The target was an NmrA-like domain-containing protein from Fusarium.

Target sequence: MKLVIGGSTGYLGAEVVRQALSHPLITSVVALARRETHIPKGIDTQIAQSKFKSLTCSGFKDYPQDVRSEISDADACIWLIAITPARSST

Starting antibody Fv, numbered sequentially along each chain: VH: EVQLVESGGGLVQPGGSLRLSCATSGFTFSNHHMSWVRQPPGKALEWLGFILNSSNSDTTEYSASVKGRFSISRDNSQSILYLQMNTLRAEDSATYYCARIKDSLFVSEYWGQGTSVTVSS VL: DIVMTQSPSSLAVSAGEKVTMSCKSSQSLFFLIFNRYILAWYQQKPGQSPKLLIYWASKRASGVPDRFTGSGSGTDFTLTINGVQAEDLAVYYCKQAYSGFTFGGGTKLELK

In silico complex, binder last:
Amino acid sequence: MKLVIGGSTGYLGAEVVRQALSHPLITSVVALARRETHIPKGIDTQIAQSKFKSLTCSGFKDYPQDVRSEISDADACIWLIAITPARSST
Amino acid sequence: EVQLVESGGGLVQPGGSLRLSCATSGFTFSNHHMSWVRQPPGKALEWLGFILNSSNSDTTEYSASVKGRFSISRDNSQSILYLQMNTLRAEDSATYYCARIKDSLFVSEYWGQGTSVTVSS
Amino acid sequence: DIVMTQSPSSLAVSAGEKVTMSCKSSQSLFFLIFNRYILAWYQQKPGQSPKLLIYWASKRASGVPDRFTGSGSGTDFTLTINGVQAEDLAVYYCKQAYSGFTFGGGTKLELK
């Protein structure tokens, strides 16, 4: 499974990226944010080099061709933008 | 109709080798991840490993219990999944199942009928 | 490794009764990417291969009767059969796919 993760430098981004890189059925992860997304702690360097790519986007409506190419062949796109942590006491 | 049929089970001596086959039909085999799971008589299911689809270069992953002794491979042209078992031990005696993985859900959605392996002196 | 503990190991009930069985994981199975617990339940009838019942802790697989309900969160999960039928005689396994793939020890359902 190839994933594109938008908002990867936000509140939940490090944990989402860590879970994605740690799962063997997730074979490619493209992190998309305004700044470079760093590999989370605890991820093997060889796994990260084989699975992970960080792309930056200025927030324009039209994505650059390299970003559009990654989105077009992804199995899912997950956007972490506007996620409010609505955690109850459950 | 999706079908998975395991074969190649039997009696083998400790330290021996055996190759299991899983013949598949009713789907595009090369597009799917596949898994092996075993069950010793009267005991729980145990996941052994998986092999990714051809888009992921048939990459394999193994459980710690069989890593280094068992090898998963596939023939995408014939739609056959294989399990090569080496250095067999008594505790490897089980029914062996192949299964098709639904990778969007991380589940085994289709299972074969199983083939029995007995490792005994 | 994630340890999956099922209880009870077996139970016997009469047809029409409601049963519950427990599956506990040694750590949270919450996968932020899917906003789901990566826990499945499988049914294995005598002499048969396993069959998927429940995925994502609470979603019924296609063709699974409404009497089967999955629930739970965090590390504590429950399978409920509301109105047990004769064909429900089986061993029920939970499985986590959050990190590795680990089955529980199973719960055997017997009918009186």

All structures and changes in binding were predicted by computation, and none was confirmed by measurement.

## Variant 1

Heavy Asn56Asp was predicted to retain the affinity of the starting design, which served as the first reference. In CDR-H2, both asparagine and aspartate hydrogen-bonded to target Thr27 and packed against it. The two are similar in shape and both can accept a hydrogen bond, which probably made them interchangeable here. The reference was unchanged.

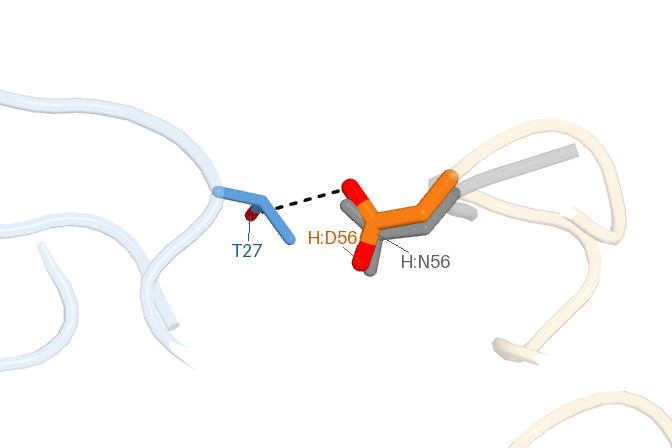
Heavy Asn56Asp beside target Thr27, with the old side chain in gray, the new one in orange and the target in blue. Each close-up shows one of several predicted models, with close polar atoms joined by dashes; a bond that most other predictions lack is treated as absent in the text.

## Variant 2

With heavy Ser55Lys and light Gly100Thr, the variant was predicted to outperform the reference. Heavy Ser55 in CDR-H2 had made no steady contact, whereas the longer, positively charged lysine formed a salt bridge with target Asp75. In CDR-L3, light Thr100 brushed target Pro24 where glycine had made no lasting contact, and neighboring light Ser99 gained a backbone hydrogen bond to target His23. Either substitution could have supplied the gain, and both entered the new reference.

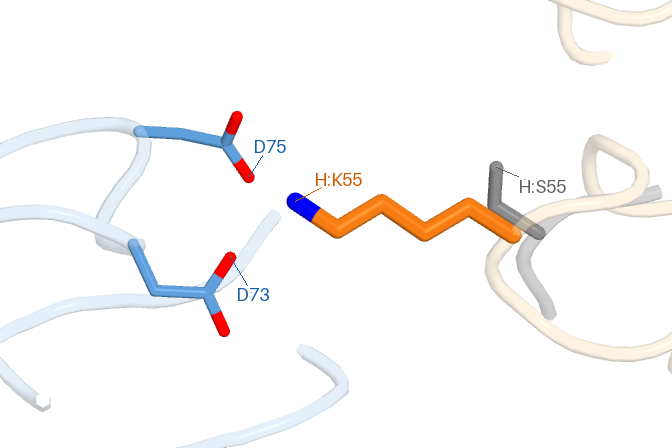
Heavy Ser55Lys with target Asp73 and Asp75.

## Variant 3

Heavy Leu52Pro with light Ser99Lys was a probable impairment of predicted binding. Heavy Leu52 in CDR-H2 had grazed target Pro24, Leu25 and Thr27, while proline grazed only Thr27. Light Lys99 lay loosely against target His23 and Pro24, without the serine's backbone hydrogen bond. Target Met1 also exchanged heavy Asp103 for heavy Phe106 as a packing partner. The lost bond or proline's restricted backbone may have been responsible, and neither substitution was kept.

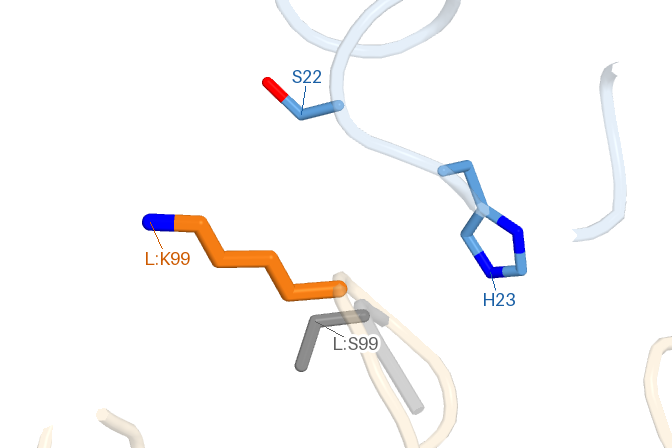
Light Ser99Lys with target Ser22 and His23.

## Variant 4

Together, heavy Phe50Trp, heavy Asn56Lys and light Phe30Leu decreased the predicted affinity. Heavy Trp50 in CDR-H2 covered target Pro24 and Leu25 as phenylalanine had, and light Leu30 in CDR-L1 preserved the backbone hydrogen bond to target Gln19. Heavy Lys56, whose side chain cannot accept a hydrogen bond, still lay against target Thr27 but no longer bonded to it. That was a plausible cause, although contacts also shifted elsewhere. The set was discarded.

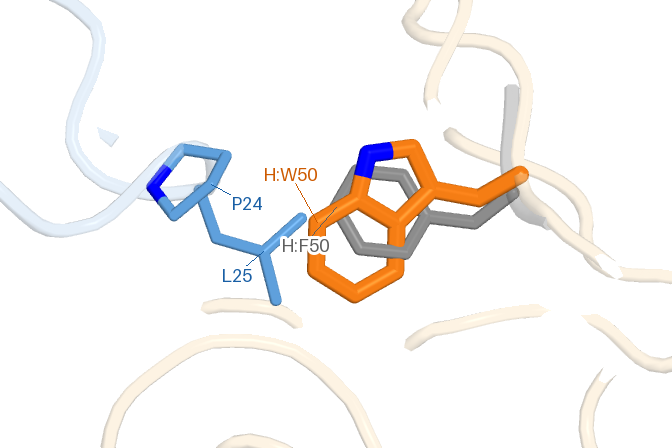
Heavy Phe50Trp with target Pro24 and Leu25.

## Variant 5

Light Phe31Leu, Phe34Leu and Ala97Arg made the antibody bind far worse in the prediction. In the reference, light Phe31 had rested against target Gln19, His23 and Ile26, light Phe34 had met target Met1, and light Ala97 had made a backbone hydrogen bond to target His23. The variant could not be placed reliably on the target, so its contacts were unknown. Removing two CDR-L1 rings or inserting a bulky charge into CDR-L3 could each have spoiled the fit. The reference stood.

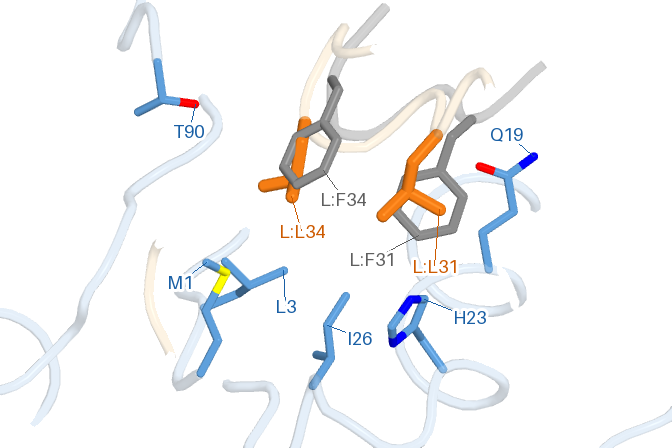
Light Phe31Leu and Phe34Leu with target residues including Met1, Gln19, His23 and Ile26.

## Variant 6

Predicted affinity diminished with heavy Asn56Leu, which was not kept. Leucine preserved the packing against target Thr27 but, having no polar group, lost the hydrogen bond. Because this substitution came alone, it suggested that filling the space was insufficient and that the position needed a hydrogen-bonding partner for the threonine.

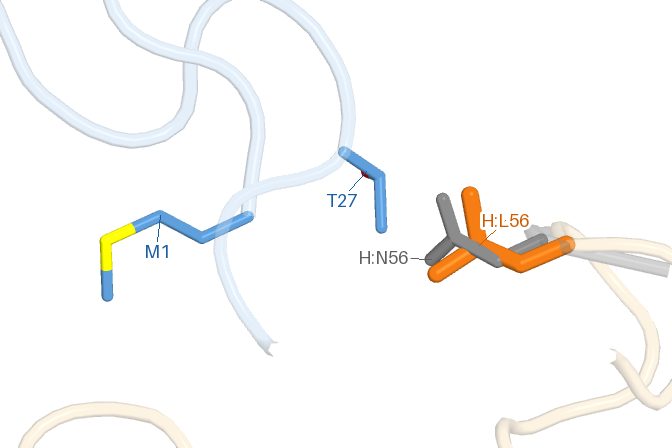
Heavy Asn56Leu with target Met1 and Thr27.

## Variant 7

Against light Phe31Gln with light Tyr98Ser, the reference was predicted to remain the better binder by far. Light Gln31 only skimmed target Gln19, giving up the ring's packing across Gln19, His23 and Ile26. Light Tyr98 in CDR-L3 had packed against target Gln19 and hydrogen-bonded to it and Arg18, but serine merely brushed His23. Losing both large side chains probably left this helix and the following loop poorly covered, despite new packing elsewhere. Both substitutions were dropped.

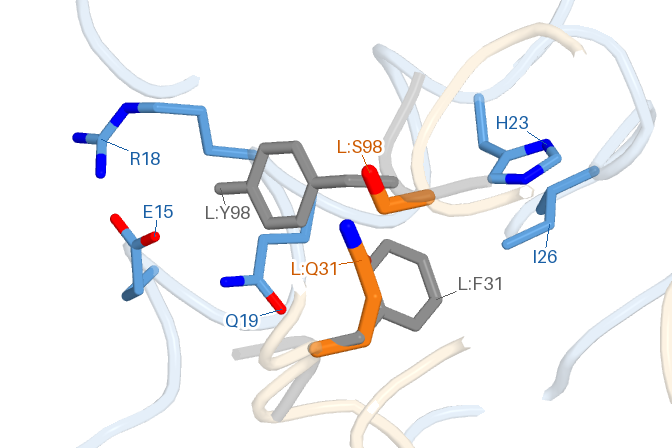
Light Tyr98Ser and Phe31Gln with target Glu15, Arg18, Gln19, His23 and Ile26.

## Variant 8

Heavy Asp103Ser with light Leu32Asp and Tyr98Phe was predicted to impair binding. Light Leu32 in CDR-L1 had lain along the target helix at Glu15, Val16 and Gln19. Aspartate packed only against Gln19 and, although it added a hydrogen bond there, brought a negative charge close to Glu15. Light Phe98 lost the tyrosine's hydrogen bonds, and heavy Ser103 in CDR-H3 loosened the packing against target Met1. Charge repulsion probably contributed, but could not be separated from these losses. None was adopted.

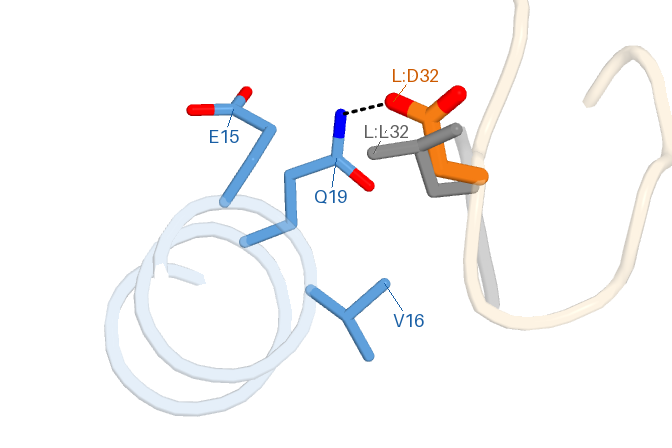
Light Leu32Asp with target Glu15, Val16 and Gln19.

## Variant 9

Within the light chain, Phe31His, Leu32Tyr and Asn35Ala greatly decreased the predicted affinity. Light His31 still met target Gln19 but no longer packed against His23 or Ile26. Light Tyr32 kept the leucine's contacts and added target Leu12, while light position 35 made no steady contact either way. The set was rejected. Each large loss so far had involved replacing light Phe31, which suggested a need for its nonpolar ring, although it had not been changed alone.

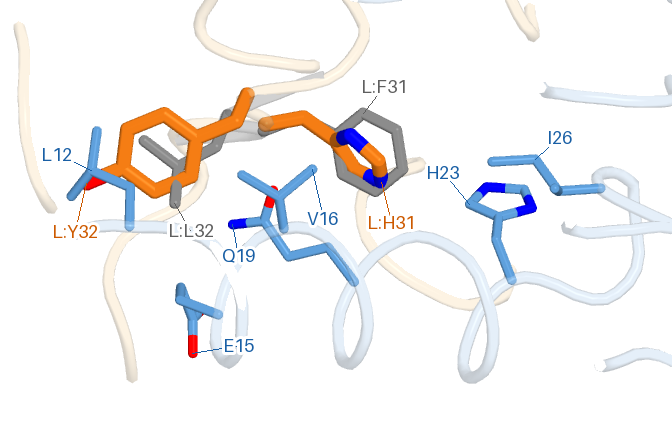
Light Leu32Tyr and Phe31His with target Leu12, Glu15, Val16, Gln19, His23 and Ile26.

## Variant 10

With light Ala97Leu, the antibody was expected to bind about as before. The hydrogen bond to target His23 came from the backbone and survived the larger side chain. The bonds from light Tyr98 to target Arg18 and from light Ser99 to target His23 disappeared at no evident cost, so neither seemed essential. The reference kept its alanine.

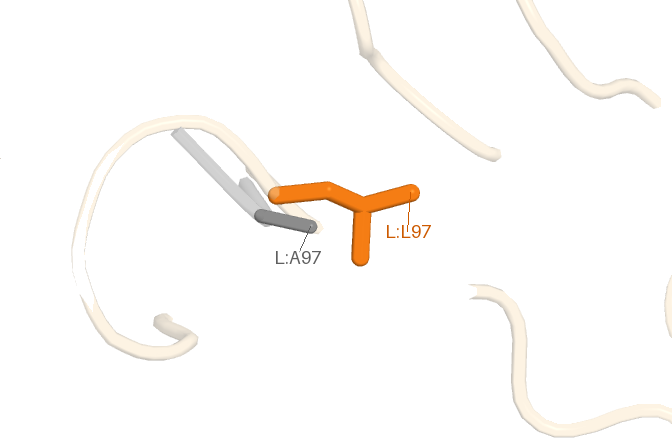
Light Ala97Leu, with no target residue close enough to be drawn.

## Variant 11

Predicted affinity was retained with heavy His33Tyr. In CDR-H1, histidine had packed against target Leu25, and tyrosine did the same while adding hydrogen bonds to the backbone of Met1 and Leu25. Elsewhere, heavy Lys55 and Phe106 gained contacts while heavy Asp103 and light Tyr98 lost some. The contacts did not explain why the added bonds brought no clear benefit, and the reference was unchanged.

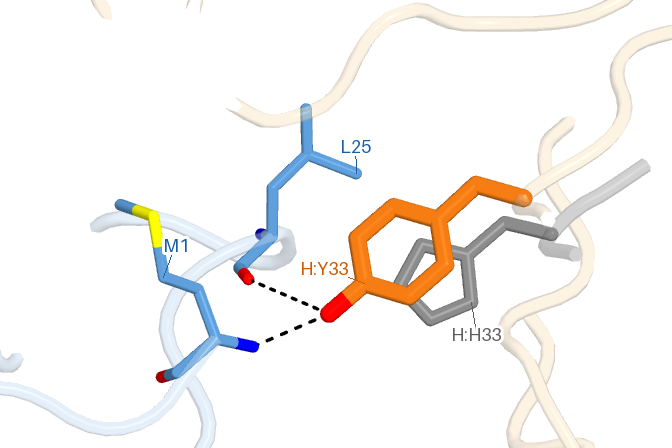
Heavy His33Tyr with target Met1 and Leu25.

## Variant 12

With heavy Phe50Trp and Asn56Asp, the variant was predicted to match the reference, and so did not replace it. Heavy Trp50 again covered target Pro24 and Leu25. Heavy Asp56 kept the hydrogen bond to target Thr27 and added one to the backbone of Met1. Since tryptophan was tolerated here, it seemed less likely than heavy Lys56 to have caused the loss in variant 4.

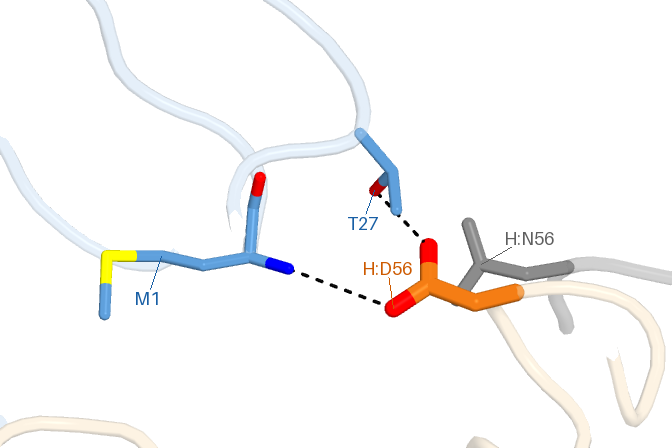
Heavy Asn56Asp with target Met1 and Thr27.

## Variant 13

Light Ile33Pro was a probable improvement in predicted binding and gave the new reference. In CDR-L1, isoleucine had contacted target Gln19 and Ala20 on the helix and Leu3 and Ile78 on the strands. Proline sat against the helix alone, at Val16, Gln19 and Ala20. Contacts were also lost elsewhere, including the backbone hydrogen bond from light Phe30 to target Gln19, so contacts alone did not account for the gain. Proline may have held the loop in a shape suited to the helix.

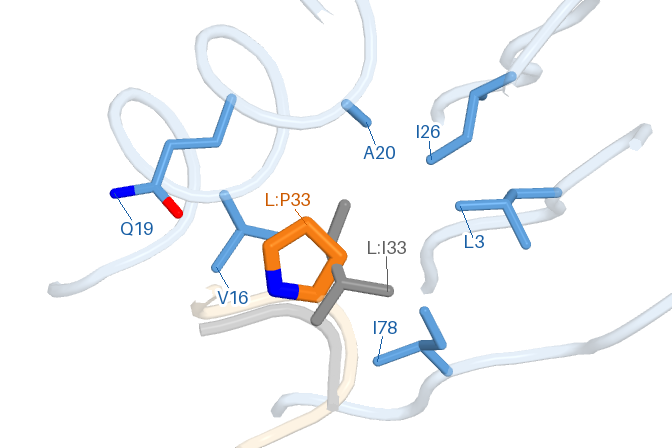
Light Ile33Pro with target Leu3, Val16, Gln19, Ala20, Ile26 and Ile78.

## Variant 14

Heavy Phe50Tyr, heavy Leu52Met and light Leu32Lys together lowered the computed affinity. Heavy Tyr50 preserved the packing against target Pro24 and Leu25, and heavy Met52 settled against Pro24, Leu25 and Thr27, which leucine had only grazed. Light Lys32 lay against target Glu15 and Gln19, but lost the leucine's contact with Val16 and formed no salt bridge. Both charges at this position had now accompanied a loss, suggesting that a hydrophobic side chain suited it better. The set was not kept.

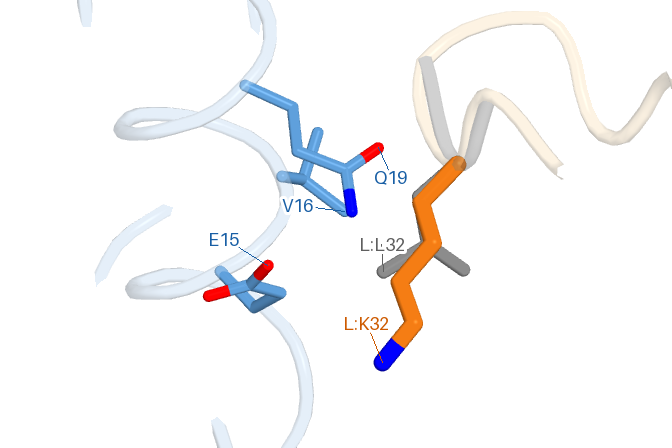
Light Leu32Lys with target Glu15, Val16 and Gln19.

## Variant 15

Heavy Asn56Asp and Asp103Lys made no clear difference to modelled binding. Heavy Asp56 reproduced the asparagine's contacts with target Thr27. Heavy Asp103 had only brushed target Met1 in this reference, whereas lysine formed a salt bridge with target Asp75, and heavy Phe106 gained packing against Met1. The bridge may have done little more than repay the cost of taking its charges out of water. The reference stayed as it was.

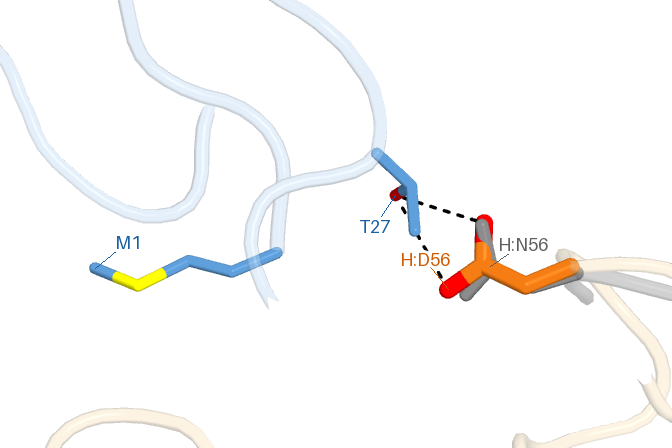
Heavy Asn56Asp beside target Met1 and Thr27.

## Variant 16

Predicted affinity improved with heavy His33Tyr, Asn56Asp and Asp103Lys, and all three were carried forward. Heavy His33 had lightly touched target Met1 and Leu25, whereas tyrosine packed against Leu25 and hydrogen-bonded to the Met1 backbone. Heavy Asp56 bonded to that backbone as well as to Thr27, and heavy Lys103 both packed against target Asp75 and formed a salt bridge with it. Heavy Lys55 gained a hydrogen bond to the backbone of target Asp73.

Only heavy His33Tyr distinguished this design from variant 15, yet that substitution had been neutral on an earlier reference in variant 11. Its benefit therefore appeared to depend on context, perhaps because the three heavy-chain loops supported one another around the target's first residue.

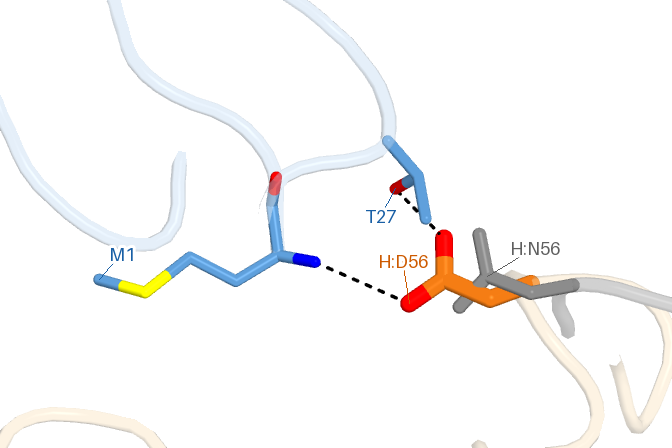
Heavy Asn56Asp near target Met1 and Thr27.

## The final design

Variant 16 was the best overall and was predicted to bind far better than the starting design. It carried heavy His33Tyr, Ser55Lys, Asn56Asp and Asp103Lys, with light Ile33Pro and Gly100Thr.

Final sequence: VH: EVQLVESGGGLVQPGGSLRLSCATSGFTFSNHYMSWVRQPPGKALEWLGFILNSKDSDTTEYSASVKGRFSISRDNSQSILYLQMNTLRAEDSATYYCARIKKSLFVSEYWGQGTSVTVSS VL: DIVMTQSPSSLAVSAGEKVTMSCKSSQSLFFLPFNRYILAWYQQKPGQSPKLLIYWASKRASGVPDRFTGSGSGTDFTLTINGVQAEDLAVYYCKQAYSTFTFGGGTKLELK

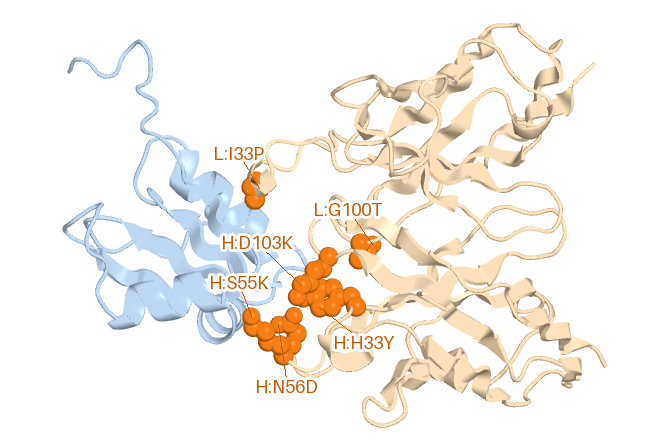
The final complex, with the target in pale blue, the binder in pale orange and the side chains that differ from the start as orange spheres.

The predictions favored nonpolar coverage of the target helix around Gln19 and the loop after it. Light Phe31 spanned the two, light Leu32 and Pro33 lay on the helix, and the rings of heavy Phe50, heavy Phe106 and light Phe101 gathered around target Leu25. Light residues 97 to 99 held target His23 through backbone hydrogen bonds.

Around this core, the predictions favored a small hydrogen-bond acceptor at heavy 56 for target Thr27 and tyrosine at heavy 33 for the target Met1 backbone. They also favored lysines at heavy 55 and 103, which in the final complex paired with target Asp73 and Asp75, respectively. Several of these polar substitutions helped only in combination.

The clearest single change to avoid was losing the hydrogen bond at heavy 56. On the less direct evidence of combined substitutions, the predictions also disfavored replacing light Phe31 or Tyr98, or placing either charge at light 32.